The target, a bacterial protein described as an immunoglobulin (possibly one domain of it), posed a problem of mixed chemistry. Its strands offered backbone groups for hydrogen bonding, while the neighbouring helices and loops set hydrophobic side chains among charged ones. A binder had to fit the backbone and cover the oily surface without stranding a charge away from water.

Target sequence: MKLSRYEQETIVNYNAGEQTAILYTRDKAIMRKLDTLVADFPDKYKQTGQDEVSKTYSLPKSYVSYRKPRAVSTEQRERARQMMIAKNKAKGD

Starting minibinder, 66 residues: GEEDDAGRLRLRLDPYDYEIDENGTSIYYAIAYVYDDDDEDEYDAVAVVTPAGNTTIRMRRMRRRR

Predicted structure:
């Protein structure tokens, strides 16, 4: 209720059983981006709804992609384990 | 002509925290970037992934300082 200052929220939702993702947004910059995509690729992007402050779109979920670092997490895990082992020895008193 | 790489919506999530609730649902707290934006606009994002495979990414623009 006190979070009214999050007026520019964007939500992307999809599941493993469907090929279509749903994007809801109250962010005008994201609306302009999606409106351009609807105009340029109308067979893939569609506006499916709107109200006074938001728009909703559908798109193939394979077109929603994100990348994140991956190789570092293994090293970080091993370093954290070594630090925990050292802490336990120091605490052995 | 055709340019097929210009029609994709790409997100980058840099997670900084992670939780699993009692039902096995994974919750990722991340800073998100939208591909066609400069890195100057950052989003505070929460990605929720259920065991059944439902994914919800909620993002809010980060510009709140007291």
């Amino acid at each position: 209720m006190k979070l009214s200052r999050y007026e520019q929220e964007t939500i992307v939702n999809y599941n493993a059983g469907e090929q279509t993702a749903i994007l809801y947004t109250r962010d005008k910059a994201i609306m302009r981006k999606l409106d351009t995509l609807v105009a340029d690729f109308p067979d893939k992007y569609k506006q499916t709804g709107q109200d006074e402050v938001s728009k909703t779109y559908s798109l193939p979920k394979s077109y929603v992609s994100y990348r994140k670092p991956r190789a570092v997490s293994t090293e970080q895990r091993e370093r954290a384990r070594q630090m925990m082992i050292a802490k336990n020895k120091a605490k052995g008193d | 002509g055709e340019e097929d790489d210009a029609g994709r919506l790409r997100l980058r999530l840099d997670p900084y925290d992670y939780e699993i609730d009692e039902n096995g649902t994974s919750i990722y707290y991340a800073i998100a970037y939208v591909y066609d934006d400069d890195d100057e606009d950052e989003y505070d994002a929460v990605a929720v992934v259920t065991p059944a495979g439902n994914t919800t990414i909620r993002m809010r623009r980060m510009r709140r300082r007291r």

All structures and binding effects here came from a prediction model, so they are plausible guesses rather than measurements.

At the start, binder strand 4 paired with target T10, V12 and Y14, while binder L9 and L11, at the entry to strand 1, bonded to the backbone around target S65. Each design edited the template, meaning the best binder so far.

## Design 1: A6V, L9M, Y28F, R60E

These edits gave a far poorer predicted binder. Binder loop residue L9 had bonded to the backbone of target Y63 and S65, and R60 in strand 4 had formed a salt bridge with target E9. Glutamate at 60 may have repelled that carboxylate, but no reliable complex emerged to confirm it.

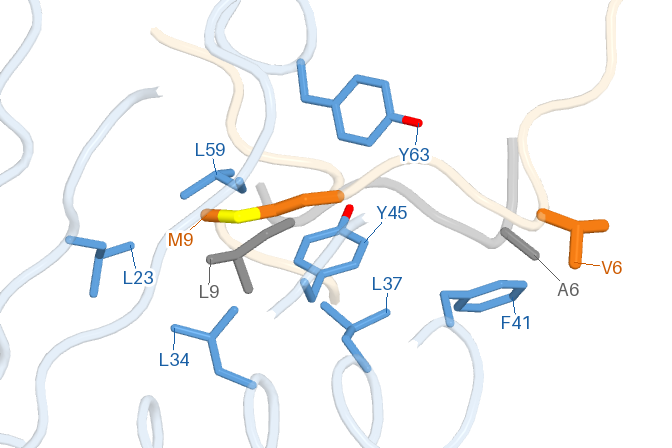
L9M and A6V near target L37, F41 and Y45, with old side chains gray, new ones orange and target residues blue. Throughout, dashed lines are the polar contacts of just the one model drawn; a bond that most other predictions lack is treated as absent in the text.

## Design 2: A6K, T55Y, R61F, R64W

Predicted affinity was much lower with this set. In binder strand 4, T55 had rested against target Y14, and R61 had paired with target D27. Phenylalanine could not supply that salt bridge, and tyrosine may have crowded position 55, though the variant's placement was too uncertain to tell.

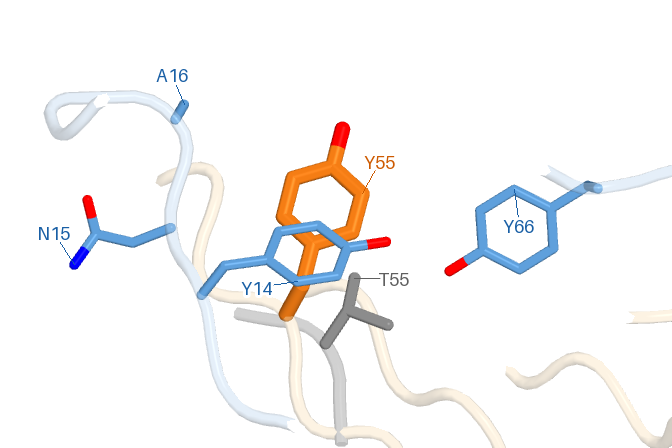
T55Y beside target Y14, N15, A16 and Y66.

## Design 3: R58L, M59F, R60W, R64K

Together these edits were predicted to weaken binding greatly, and the model found no convincing fit. Binder R58 and R60 had both formed salt bridges with target E9, while M59 between them lay against target T10. Making this stretch of strand 4 hydrophobic probably deprived the carboxylate of its partners.

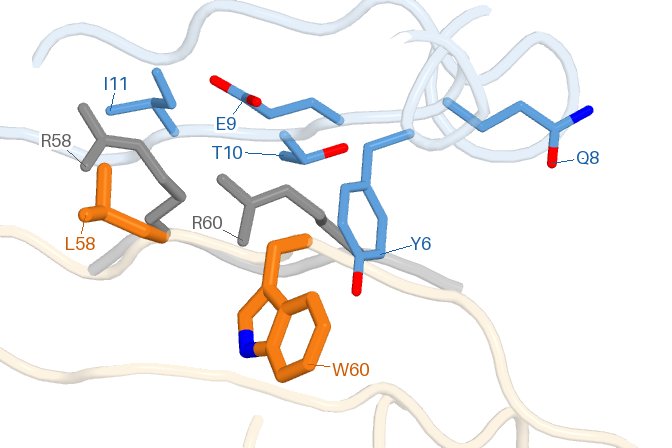
R60W and R58L, laid onto the template's pose, near target Y6, E9 and I11.

## Design 4: G7A, L13I, P15R, T55V

This variant was less likely to bind, by the model. Binder A7 and R15 gained contacts with target F41 and V72, respectively, and I13 stayed against target Y66. However, binder position 55, now valine, lost its hydrogen bond to target N13, and binder I57 left target Y66. The added packing apparently did not repay those losses.

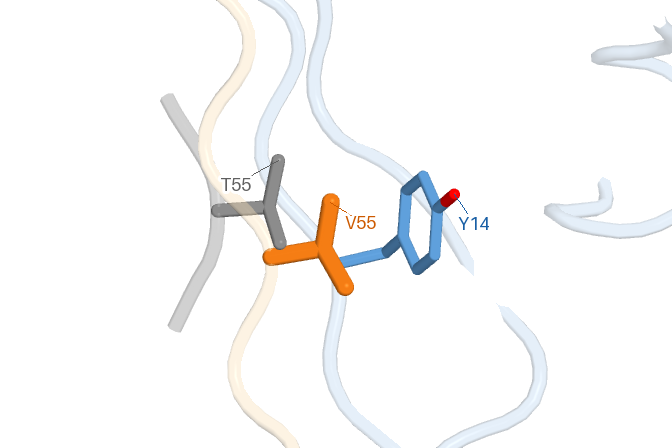
T55V against target Y14.

## Design 5: A6E, L9F, D37N, D39E

Predicted affinity was essentially unchanged, and the template was kept. In the binder loop, the ring of F9 reached target L23, I30, K33, L34 and L37, a largely hydrophobic patch. Its backbone bond to target S65 disappeared, as did the salt bridge from binder R60 to target E9, so gains and losses may have cancelled.

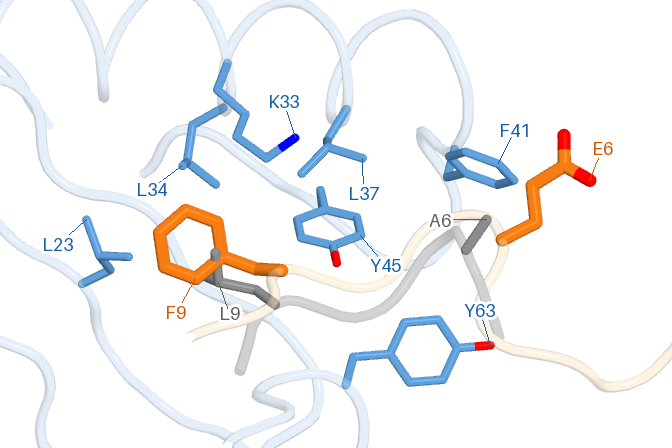
L9F and A6E near target L23, K33, L34, L37 and F41.

## Design 6: G7Y, R10S, L11N, R12E

The result was a much poorer predicted binder. Binder Y7 lay against target F41 and Y63, and E12 in strand 1 formed a salt bridge with target R67. Yet the binder shifted, and its L9 lost backbone bonds to target Y63 and S65. A ring replacing the loop glycine, or a polar amide replacing leucine, may have disturbed the fit.

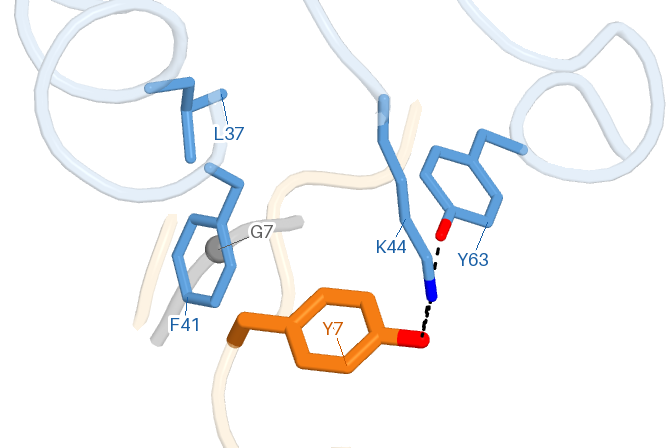
G7Y among target L37, F41, K44 and Y63.

## Design 7: L11V, I57E, R58F, R60P

By the model, binding became far less likely, with no dependable arrangement of the chains. Binder I57 had paired with target V12 and touched target Y66, a setting probably ill suited to a charge. Both arginines facing target E9 were also removed, and proline, lacking a backbone NH, may have distorted strand 4.

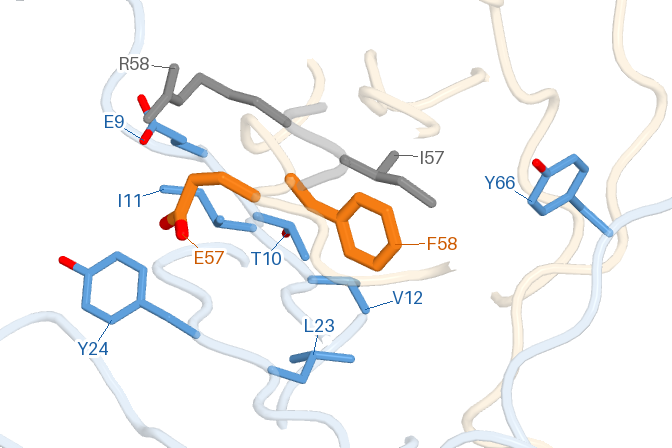
I57E and R58F, laid onto the template's pose, near target E9, V12 and Y66.

## Design 8: L9Q, R10S, Y28D, V34Y

These substitutions were predicted to weaken binding severely. Glutamine put a polar group at binder position 9, where leucine and phenylalanine had been tolerated near hydrophobic target residues. In binder strand 2, tyrosine replaced the compact V34 that had touched target K33. Either could have mattered, but the new contacts could not be established.

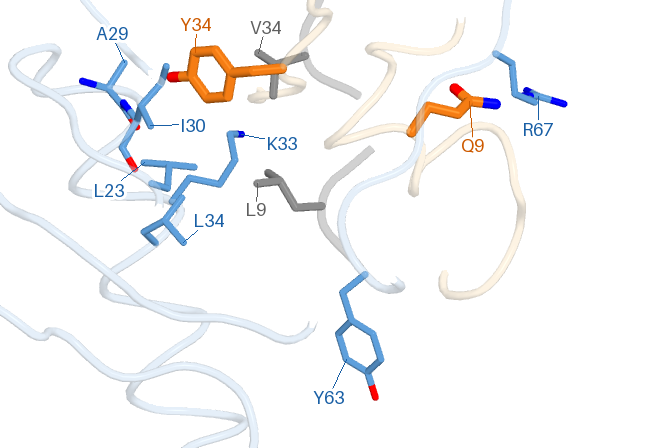
L9Q and V34Y, laid onto the template's pose, near target I30, K33 and L34.

## Design 9: A6P, R10D, L11I, I20V

This combination made a better predicted binder and became the template. In binder strand 1, I11 kept the backbone bond to target S65, added one to target Y63 and packed against target V64, perhaps because β-branched residues favor strands. The backbone of binder P6 bonded to target K44.

The binder also shifted, bringing its D5 to target K44 and Y63, while its L9 gave up backbone pairing with target Y63 and S65. Binder D10 and V20 only grazed the target. No single edit could be credited.

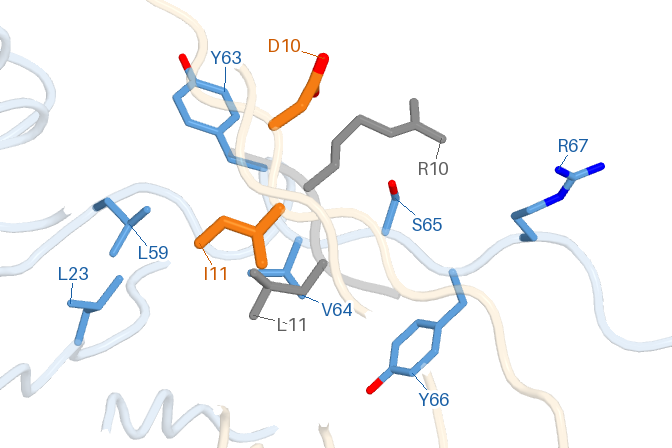
L11I and R10D near target Y63, V64 and S65.

## Design 10: D10R, I11L, V20I, E22D

Predicted affinity fell with these edits, three of which were reversions. Binder L11 lost the backbone bonds to target Y63 and S65, and as the binder moved, its D5 and P6 both let go of target K44. This supported a role for isoleucine at 11 without isolating it, and suggested that P6 alone was insufficient.

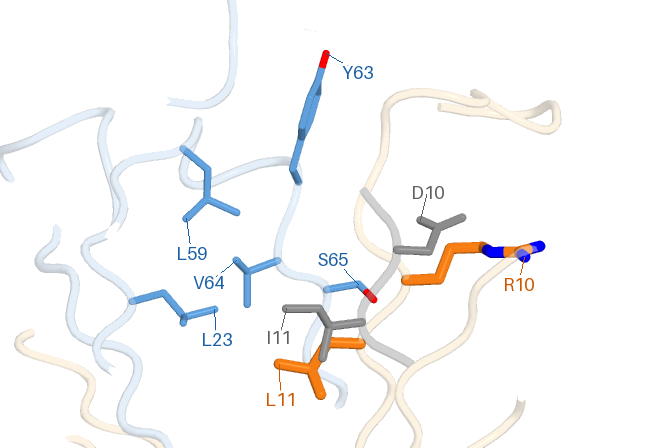
I11L and D10R near target Y63, V64 and S65.

## Design 11: R12N, E19Y, T56Y, R61Y

The model judged this variant far less likely to bind. In binder strand 4, Y56 exchanged a hydrogen bond to target N13 for packing against target I11, and Y61 traded the salt bridge with target D27 for contact with target R5. Those polar pairings apparently mattered more than the new contacts, including a hydrogen bond from binder N12 to target S65.

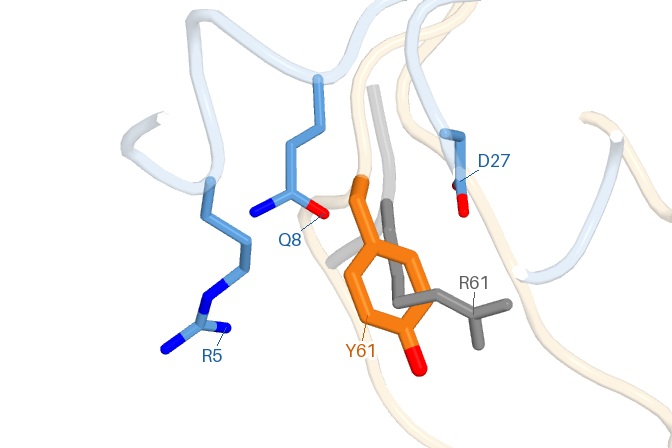
R61Y near target R5, Q8 and D27, with the old binder laid onto the new pose.

## Design 12: L13W, E22T, N54Y, I57K

A far poorer predicted binder resulted, one the model could not place reliably. Binder L13 had paired with target S65 and R67 while resting on target Y66, and binder I57 had paired with target V12. A bulky indole in strand 1 or a charge in strand 4 could have disrupted these pairings.

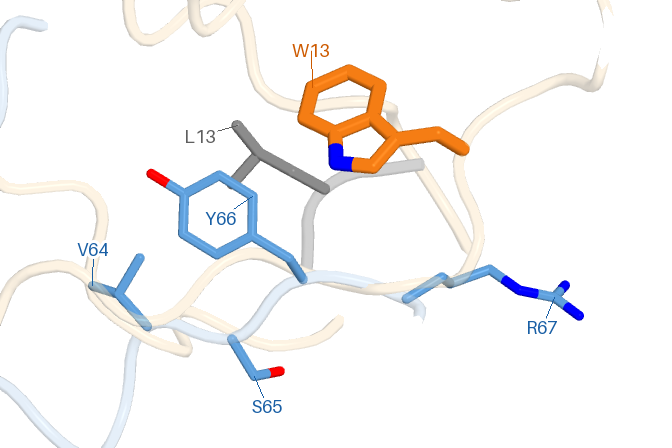
L13W, laid onto the template's pose, beside target S65, Y66 and R67.

## Design 13: R12L, V49W, G53W, N54T

Here predicted affinity dropped steeply. Binder R12 had lain along target R67, and G53 in strand 4 had bonded to the backbone of target A16. Glycine permits a close approach that tryptophan may have blocked, although no trustworthy structure was obtained to show this.

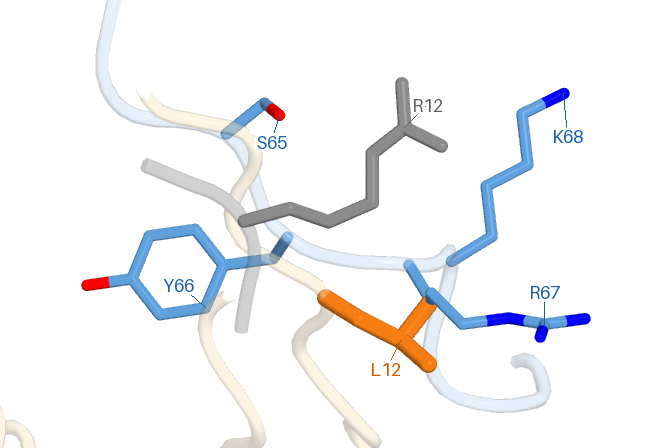
R12L, laid onto the template's pose, near target S65, R67 and K68.

## Design 14: E19R, D21F, G53D, I57F

This set was predicted to weaken binding sharply and left the docking unresolved. Binder positions 19 and 21 had made no steady contact, so suspicion fell on strand 4. Aspartate replaced the glycine opposite target A16, and phenylalanine, though hydrophobic, may have fitted poorly opposite target V12.

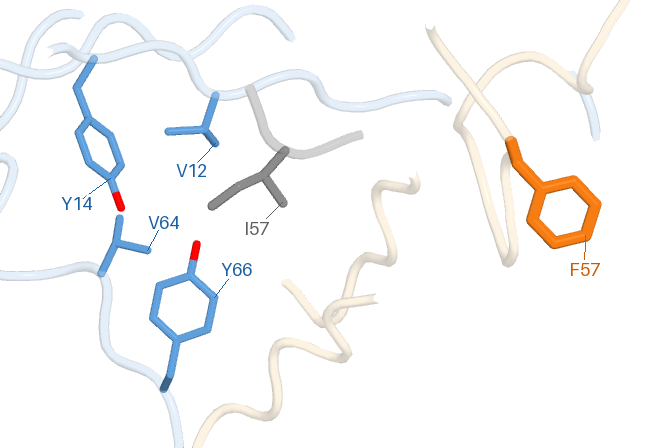
I57F, laid onto the template's pose, among target V12, Y14, V64 and Y66.

## Design 15: P6D, I11L, G53D, T55Y

Binding was much less likely by the model, which settled on no clear complex. The edits altered binder P6 and I11, which had held target K44 and the strand around target V64, and binder G53 and T55, opposite target A16 and Y14. All but P6D had appeared in earlier poorer designs, never alone, so the cause remained open.

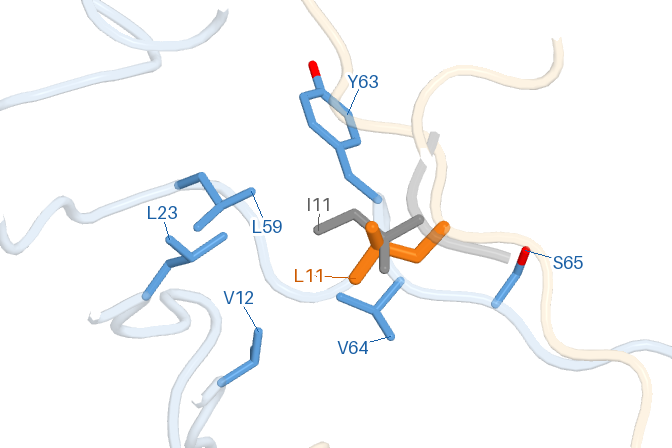
I11L, laid onto the template's pose, near target L59, Y63 and V64.

## Design 16: D14E, D36Y, D38G, M62I

These edits were predicted to strengthen binding, and all were kept. In binder strand 1, D14 had touched only target R67. Glutamate, one methylene longer, also lay along target K68 and P69 and reached target R70, forming a salt bridge and a hydrogen bond to its backbone.

In binder strand 2, Y36 gave up a salt bridge with target K33 but packed against target K33 and L37, while binder D41 took over the charge pairing. Binder G38 made no lasting contact, and I62 only brushed target R5. Positions 14 and 36 were thus the likeliest contributors, though neither was tested alone.

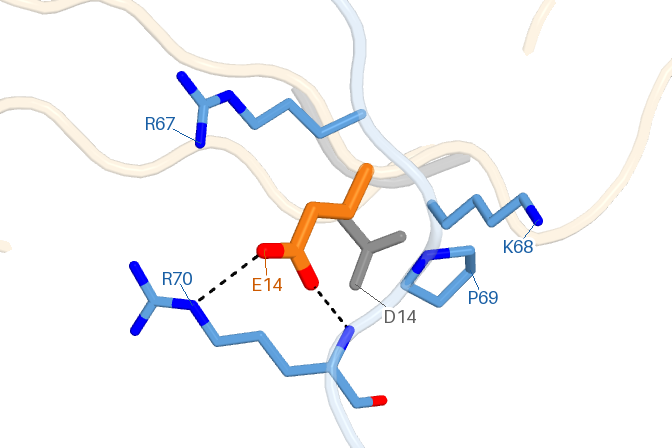
D14E beside target R67, K68, P69 and R70, with the old binder laid onto the new pose.

## What the target asked of a binder

Design 16 was the best overall, a far better predicted binder than the start, with a confidently modelled interface. It carried A6P, R10D, L11I and I20V, together with D14E, D36Y, D38G and M62I.

Final sequence: GEEDDPGRLDIRLEPYDYEVDENGTSIYYAIAYVYYDGDEDEYDAVAVVTPAGNTTIRMRRIRRRR

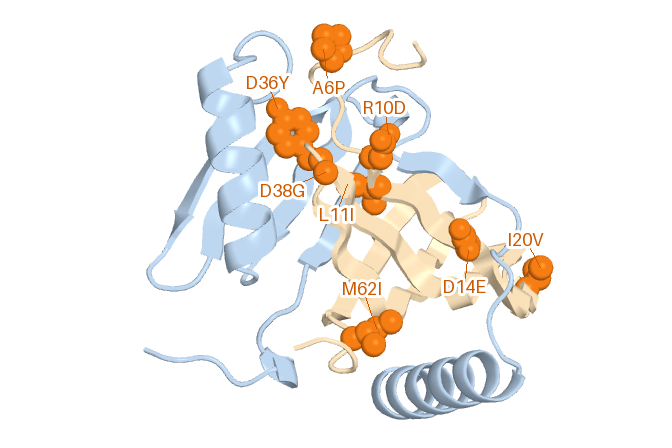
The final complex, with the target pale blue, the binder pale orange and side chains that differ from the start as orange spheres.

The predictions favored backbone pairing along two target strands. Binder positions 11 and 13 held the stretch from target Y63 to R67, and fared best as isoleucine and leucine. Binder G53, T55, I57 and M59 followed the stretch from target A16 to T10, with small residues favored at the first two positions and nonaromatic hydrophobic ones at the others. Binder position 9 suited leucine or phenylalanine near target L34 and L37.

Around this core, the predictions favored complementary polar groups: binder arginines at 60 and 61 for target E9 and D27, threonine at 56 for target N13, and acids at 5, 14 and 41 for target K44, R70 and K33, respectively. They disfavored designs with polar residues at binder 9 or 11, charge at 57, replacement of G53, or new aromatic rings along strand 4. Because edits always came in groups, each of these preferences remained an inference.